Researcher: A histidine sits on a helix of our target, the MmcQ-like protein from Leuconostoc, amid hydrophobic and charged side chains. The binder is a nanobody directed at that surface.

The target sequence is: MVNQTVTKRIKHFQDFGNSLAHAKAYFRDDWKIIYFDLSGKMFGLLSPTASETSIITLKGDPESNVALREIYSDITAGYYANKKHWNTIKLSTSELSDQEIEKMITHSYKLVYENLPLYVRKAFAASD

The starting nanobody is: QVQLVESGGGLVQAGGSLRLSCAASRRTPTYFPMAWFRQAPGKEREFVAKISRSGDSTTYGDSVKGRFTISRDNAEYLVYLQMDSLKPEDTAVYYCAASISSRLTGDEEDYVYWGQGTQVTVSS

A model of the two together, with the target as the first chain:
Amino acid sequence: MVNQTVTKRIKHFQDFGNSLAHAKAYFRDDWKIIYFDLSGKMFGLLSPTASETSIITLKGDPESNVALREIYSDITAGYYANKKHWNTIKLSTSELSDQEIEKMITHSYKLVYENLPLYVRKAFAASD
Amino acid sequence: QVQLVESGGGLVQAGGSLRLSCAASRRTPTYFPMAWFRQAPGKEREFVAKISRSGDSTTYGDSVKGRFTISRDNAEYLVYLQMDSLKPEDTAVYYCAASISSRLTGDEEDYVYWGQGTQVTVSS
Repeated sequence: MVNQTVTKRIKHFQDFGNSLAHAKAYFRDDWKIIYFDLSGKMFGLLSPTASETSIITLKGDPESNVALREIYSDITAGYYANKKHWNTIKLSTSELSDQEIEKMITHSYKLVYENLPLYVRKAFAASD
Repeated sequence: QVQLVESGGGLVQAGGSLRLSCAASRRTPTYFPMAWFRQAPGKEREFVAKISRSGDSTTYGDSVKGRFTISRDNAEYLVYLQMDSLKPEDTAVYYCAASISSRLTGDEEDYVYWGQGTQVTVSS
């Protein structure tokens, strides 16, 4: 039951990451994780296999990240990244809906996009 | 689970005033920037006002600037929209929303939590 839900979430969130403009979500063999990539910049990390320890790690604003950890027991400070800017969500969570996590993925994407060099952002806008 | 509930809507004559309130099921409003949006029949949802988590920064849509005031009471976990000099064009369902971003925007896609809305009707 838990593994089936987590399996569906892994596929769904990878597909969601791939649906964002100019973004790719692909397995990195060197890191053993699904990497959410925007112009070479990380905006997320997603466990590639379903287990009770499967996670998604996303960028957020430091104050909001602290608030989310106070609200949700299934959210902790990010592991491989600057703990101020990254949160980790258990994929087995019943506290957060898929829609809430999708909004957090989109927010992470937007934070990284806004910090891309201007010429990159202009090139993305021109190709739209 | 975060839930937002709007109240204070109703029927009012043009030129009148109303005060909308937004309450949360938890202390969530004290942790997030908040906004009001509205949707008139047959129109797309429109940004009305936004306020920073501390309350120090506020921004308004052009159509309401000077007439509406957004504020918050973090001790009571409430956000308000004071609406003065109401016009028939202000008739809409008003929605309270919370963002997980410290960057305030008027883009509804940046808001994660939404209330069910409260109806405001301004008669001419």

Modeller: All structures and changes in binding here are computed from modelled interfaces, not measured. Numbering is sequential along each chain, with no antibody scheme. The histidine is the target's His107. Each mutant is built on and compared with the reference, the best design so far.

Researcher: What do Tyr31Ser in CDR1 and Ile100Trp and Arg103Val in CDR3 do together?

Modeller: Predicted affinity rises, making this the reference. Ile100 touches the target's Met104 and His107; Trp100 keeps those and the backbone hydrogen bond to Ser64, and adds Leu68, Glu100 and Lys103. Val103 trades a salt bridge with the target's Glu114 for nonpolar contact with Leu111 and Glu114, while Ser31 gives up the tyrosine's hold on Ala67 and Glu70. The pose also shifts, so credit cannot be assigned from this mutant.

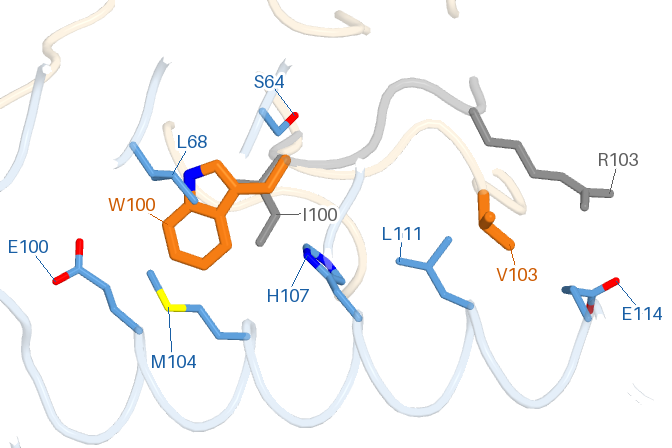
Ile100Trp and Arg103Val near the target's Met104, His107 and Leu111, with old side chains gray, new ones orange and target residues blue. Here and below, any dashes link polar atoms that lie close in one sampled model; some don't hold up in repeat predictions, and the text doesn't count them.

Researcher: How about Phe32Tyr in CDR1, with Ser102His and Glu109Gln in CDR3?

Modeller: The modelled interface deteriorates sharply, with no reliable placement of the nanobody. In the reference, Phe32 lies against the target's Ala67 and Ile71, Ser102 hydrogen-bonds to Asp61, and Glu109 only grazes Lys103. A hydroxyl on a nonpolar patch or a bulky ring beside Asp61 could be responsible.

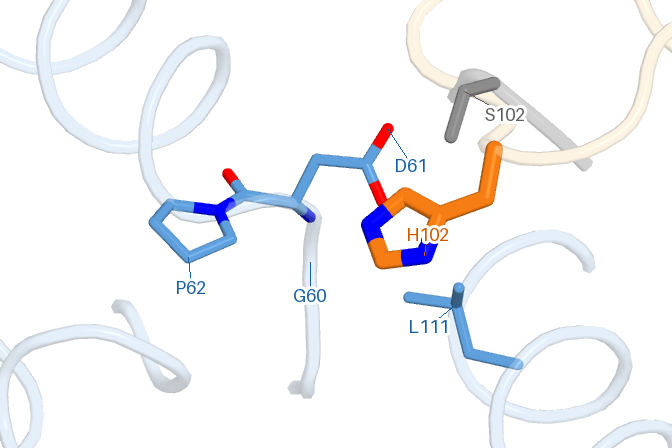
Ser102His laid onto the reference pose, near the target's Gly60, Asp61, Pro62 and Leu111.

Researcher: And Tyr111Trp alone, in CDR3?

Modeller: It is predicted to impair binding. Either residue hydrogen-bonds to the target's Lys103 through the backbone. Elsewhere, the binder's Ser101 gains a hydrogen bond to His107 and Trp100 loses touch with the target's Glu100. The larger ring may nudge the loop, but the contacts offer no clear explanation.

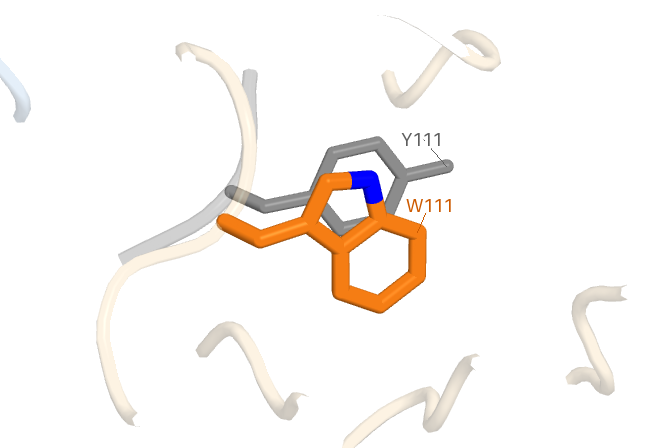
Tyr111Trp, with no target residue close enough to be drawn.

Researcher: What happens with Thr28Glu in CDR1 and Val103His in CDR3?

Modeller: Predicted affinity falls steeply. Thr28 rests on the target's Ile71, whereas Glu28 sits against Glu70, where the negative charges probably repel. His103 only brushes the target's Leu111 and Glu114, which valine contacts well. The binder's Arg53 also loses a salt bridge with Asp61. Either substitution could contribute.

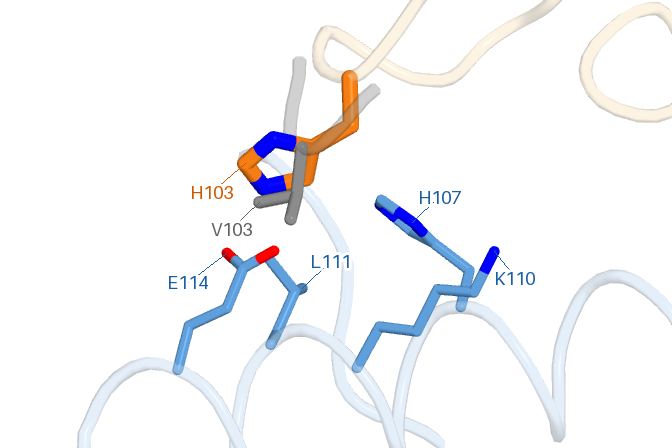
Val103His near the target's His107, Lys110, Leu111 and Glu114.

Researcher: Take Trp100Arg, Ser102Asn and Tyr113Phe, all in CDR3.

Modeller: They are predicted to impair binding severely, and no trustworthy pose emerges. Arginine brings charge to the largely nonpolar surface under Trp100, near the target's Lys103. Asparagine alters the side chain that bonds to Asp61, and phenylalanine lacks the hydroxyl for Tyr113's hydrogen bond to the target's Tyr72. Their effects cannot be separated.

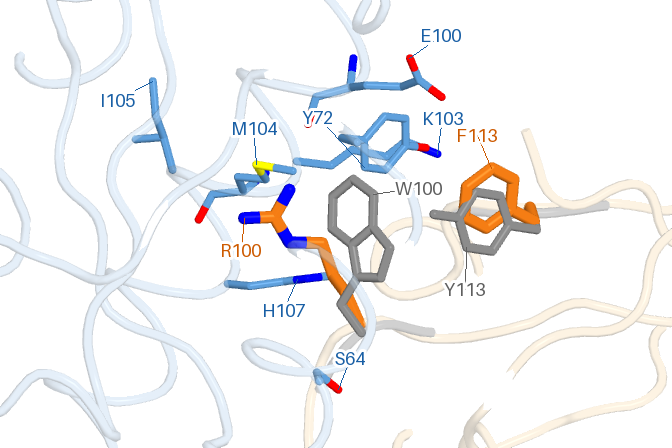
Trp100Arg and Tyr113Phe laid onto the reference pose, near the target's Tyr72, Lys103, Met104 and His107.

Researcher: What does Tyr113Ile do by itself?

Modeller: The modelled interface deteriorates drastically, leaving no dependable pose. Isoleucine has neither the ring nor the hydroxyl, and cannot make the hydrogen bond to the target's Tyr72. This tyrosine appears to be an anchor, though its bond and its shape may both matter.

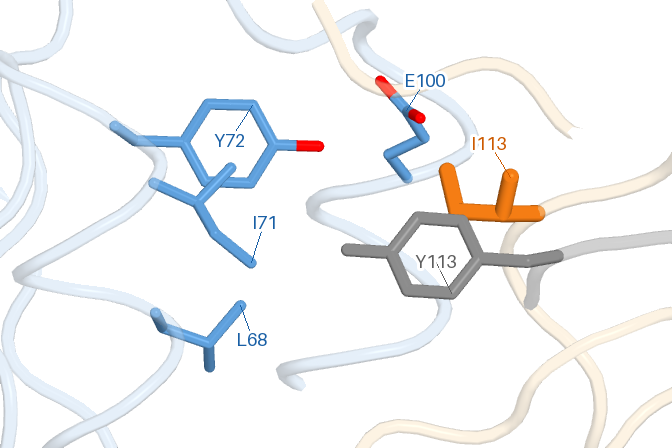
Tyr113Ile near the target's Leu68, Ile71, Tyr72 and Glu100.

Researcher: How does Thr30Tyr fare in CDR1?

Modeller: It is predicted to improve binding and joins the reference. Threonine touches the target's Glu63, while tyrosine lies on Val66 and Ala67, nonpolar helix residues that plausibly suit a ring. The binder's Val103 also gains contact with Lys110, as Trp100 loses the target's Lys103.

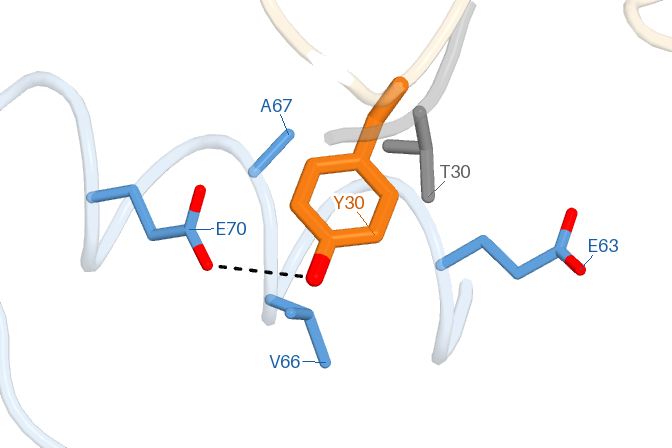
Thr30Tyr near the target's Glu63, Val66, Ala67 and Glu70.

Researcher: And Thr28Gln with Pro29Ile, in the same loop?

Modeller: Predicted affinity rises, and both are carried forward. Thr28 meets only the target's Ile71; Gln28 spans Ala67, Glu70 and Ile71, with length similar to glutamate but no charge. Ile29 gives up proline's contact with Glu70 and merely skims Ile71. The binder's Phe32 gains Ser64 and Leu68, and Trp100 regains Lys103, although Tyr30 leaves Ala67. The loop seems to settle better, through either substitution or both.

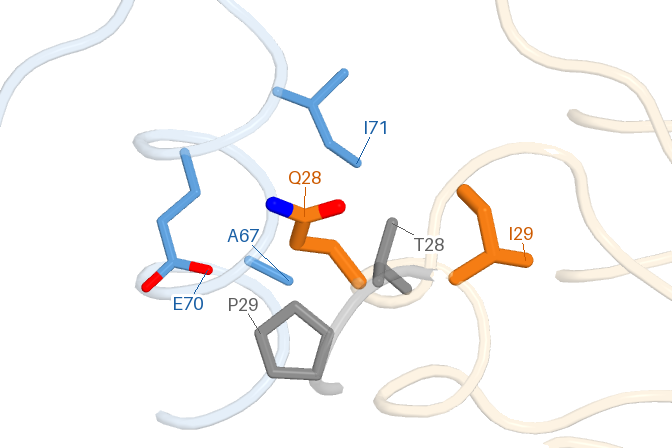
Thr28Gln and Pro29Ile near the target's Ala67, Glu70 and Ile71.

Researcher: What if Trp100Ile restores the starting residue there?

Modeller: Predicted affinity falls. Isoleucine retains the backbone bond to the target's Ser64 and contact with Leu68, Met104 and His107, but no longer reaches Glu100 or Lys103. This isolates tryptophan's benefit, which probably comes from its broad ring covering more of the helix.

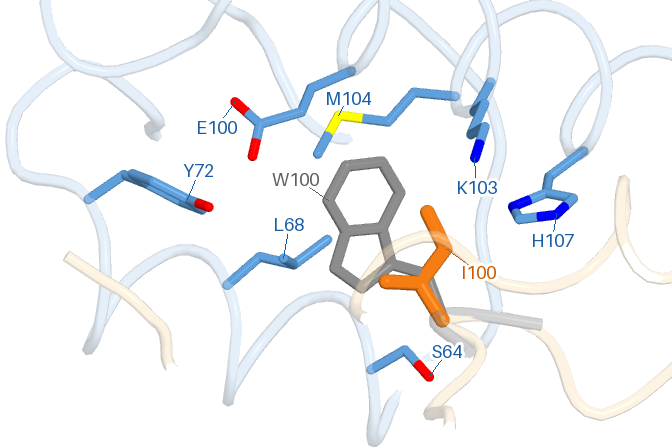
Trp100Ile near the target's Leu68, Glu100, Lys103, Met104 and His107.

Researcher: Suppose Trp100Ile comes with Gln28Thr and, in CDR2, Arg53Asp.

Modeller: The modelled interface deteriorates badly, and the complex cannot be placed with confidence. In the reference, Arg53 forms a salt bridge with the target's Asp61, touches Glu63 and hydrogen-bonds to Ser64. Aspartate would probably be repelled by that acidic patch. The other substitutions shorten side chains that contact the helices, so charge reversal cannot take all the blame.

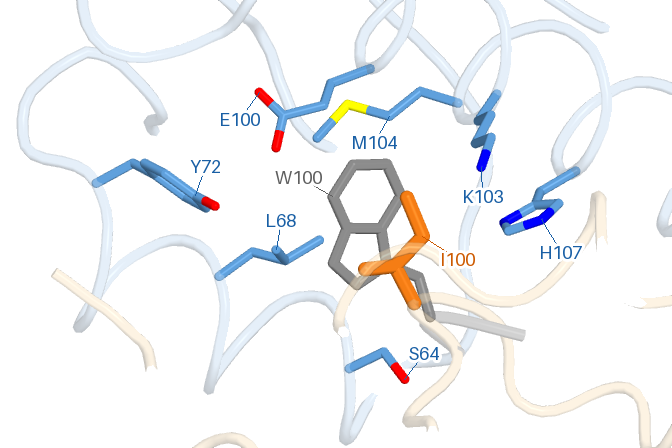
Trp100Ile laid onto the reference pose, near the target's Ser64, Leu68, Met104 and His107.

Researcher: What comes of Glu109Tyr in CDR3?

Modeller: Predicted affinity is essentially unchanged, and the reference stays. Both side chains only graze the target's Lys103, so in this pose the position appears peripheral.

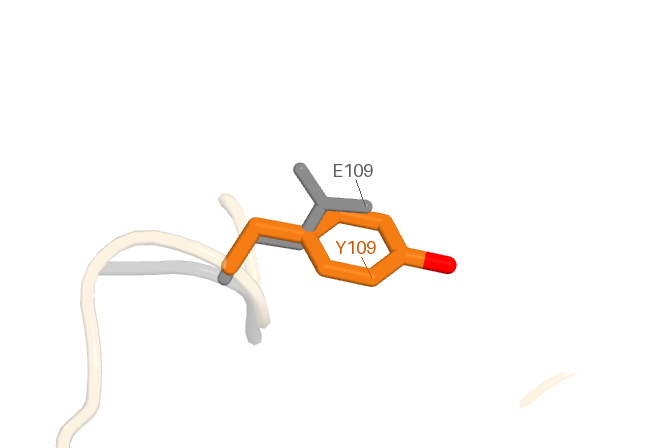
Glu109Tyr, with no target residue near enough to be shown.

Researcher: And Tyr111Arg, further along CDR3?

Modeller: Predicted affinity falls heavily, with no credible pose. Tyr111 bonds to the target's Lys103 through its backbone, which arginine could in principle do too. Since tryptophan is also unfavorable, the tyrosine may support the loop's shape; a positive charge near Lys103 might add to the cost.

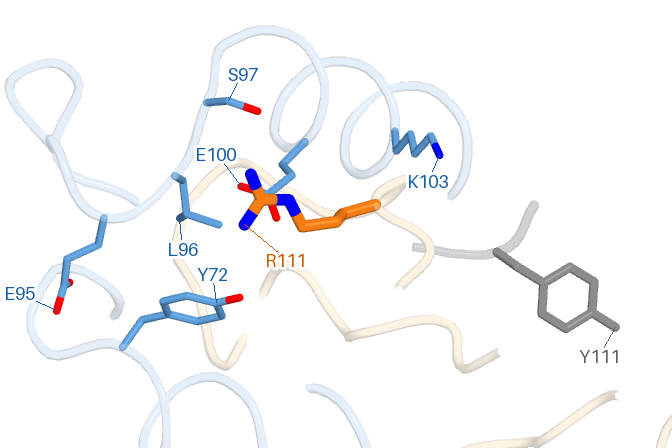
Tyr111Arg laid onto the reference pose, near the target's Tyr72, Glu100 and Lys103.

Researcher: Consider the reversions Ser31Tyr and Val103Arg, plus Ser52Thr in CDR2.

Modeller: Together they are predicted to impair binding. Tyr31 rests on the target's Ala67, which serine scarcely reaches, and Arg103 keeps valine's contacts while adding a salt bridge with Glu114. Position 52 stays clear of the target. However, the binder's Gln28 loses Ala67 and Arg53 loses its bridge with Asp61, which may outweigh the local gains.

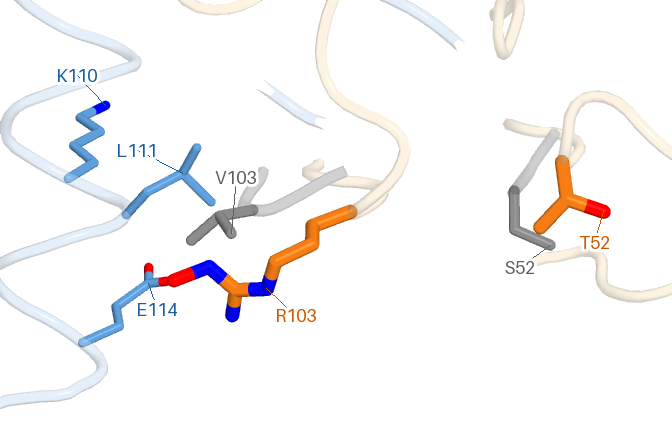
Val103Arg and Ser52Thr, with the target's Lys110, Leu111 and Glu114.

Researcher: What about Ser102Arg alone?

Modeller: The modelled interface deteriorates. Arginine keeps the backbone bond to the target's Asp61 and replaces serine's side-chain hydrogen bond with salt bridges to Asp61 and Glu114. That looks attractive, so the contacts do not explain the result. Perhaps a compact hydroxyl fits at less cost than a long, flexible, charged chain.

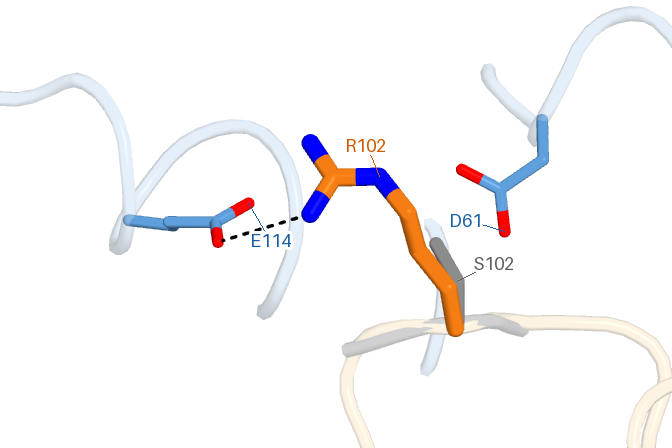
Ser102Arg near the target's Asp61 and Glu114.

Researcher: How do Ser31Asn and Ser102Thr compare?

Modeller: Predicted affinity falls. Thr102 preserves serine's hydrogen bonds to the target's Asp61, and Asn31, like serine, makes only glancing contact. Again the binder's Gln28 loses Ala67 and Arg53 loses its bridge with Asp61. Both mutants that enlarge position 31 show those losses, hinting at crowding there, though neither isolates it.

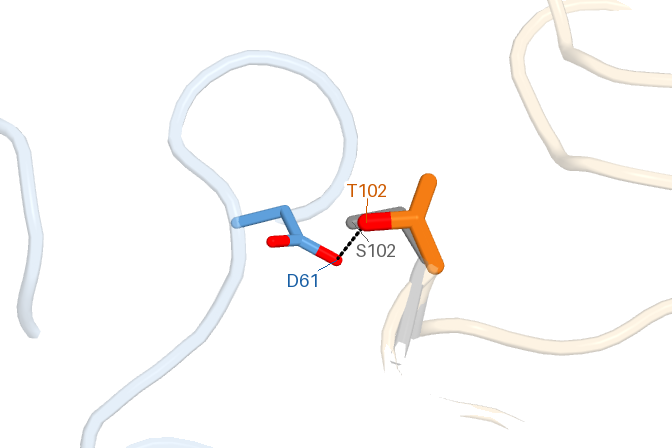
Ser102Thr beside the target's Asp61.

Researcher: What does Ser101Asn do in CDR3?

Modeller: The modelled interface improves, and this becomes the reference. Serine simply touches the target's His107. Asparagine hydrogen-bonds to both His107 and the backbone of Asp61, and contacts Leu111, so its amide appears to bridge the target's helix and loop. The binder's Arg53 gains a salt bridge with Glu63 and Glu109 gains one with Lys110, while Leu104 replaces Val103 against Leu111.

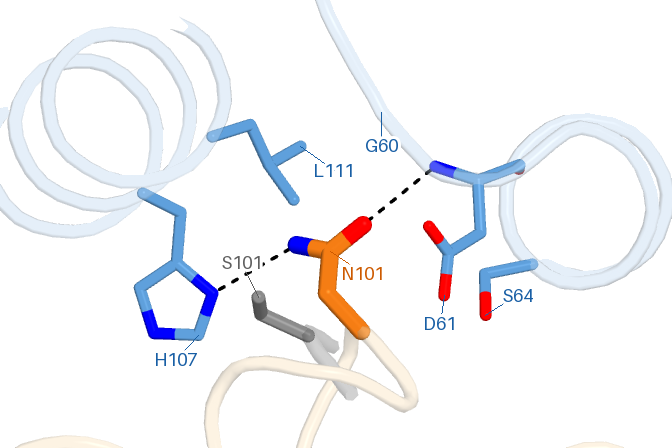
Ser101Asn among the target's Gly60, Asp61, Ser64, His107 and Leu111.

Researcher: And the reversion Tyr30Thr?

Modeller: Predicted affinity holds about level, so the reference keeps tyrosine. Neither residue has lasting contact with the target now, and only minor contacts shift elsewhere. The tyrosine's earlier advantage apparently depends on surroundings that have since changed.

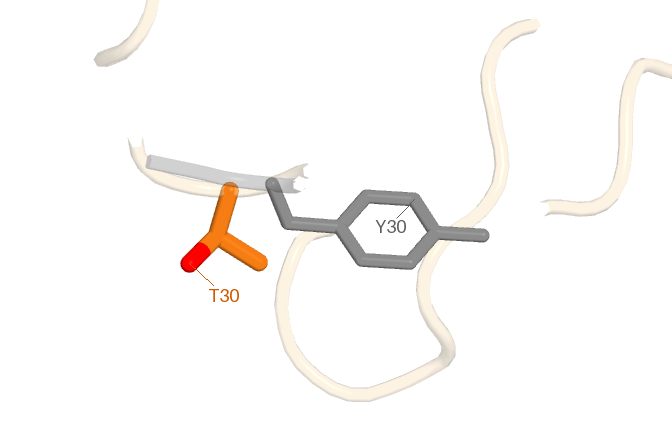
Tyr30Thr, with no target residue within drawing range.

Researcher: Which design is best overall?

Modeller: The one combining Thr28Gln, Pro29Ile, Thr30Tyr, Tyr31Ser, Ile100Trp, Ser101Asn and Arg103Val. Its predicted binding is far better than the starting nanobody's, and its interface is modelled with confidence.

Its sequence is: QVQLVESGGGLVQAGGSLRLSCAASRRQIYSFPMAWFRQAPGKEREFVAKISRSGDSTTYGDSVKGRFTISRDNAEYLVYLQMDSLKPEDTAVYYCAASWNSVLTGDEEDYVYWGQGTQVTVSS

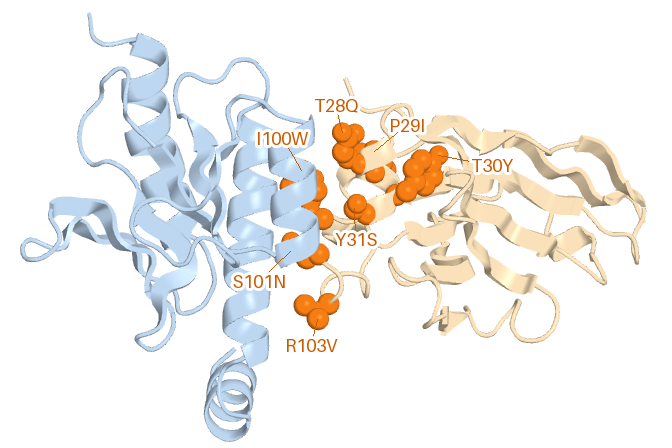
The final complex, with the target pale blue, the binder pale orange and side chains that differ from the start as orange spheres.

Researcher: What does this target want from a binder?

Modeller: The predictions favor a broad aromatic side chain at binder position 100, covering the target's Leu68, Met104 and His107 and reaching Glu100 and Lys103. Beside it, they favor an amide at 101 linking His107 to the Asp61 backbone, and a small serine at 102 bonding to Asp61. Tyrosine is preferred at 113, facing the target's Tyr72, and at 111.

Around that core, the binder's Phe32 and neutral Gln28 cover the target's Ala67 and Ile71, and Leu104 meets Leu111. Charges are complementary at the edges: the binder's Arg53 faces Glu63, while its Glu109 and Asp110 face Lys110.

The predictions disfavor replacing either of those tyrosines, shrinking Trp100 or putting arginine at 102. Less certainly, because the substitutions come in groups, they disfavor acidic residues at 28 or 53 and extra bulk at 31. An added salt bridge does not guarantee higher predicted affinity.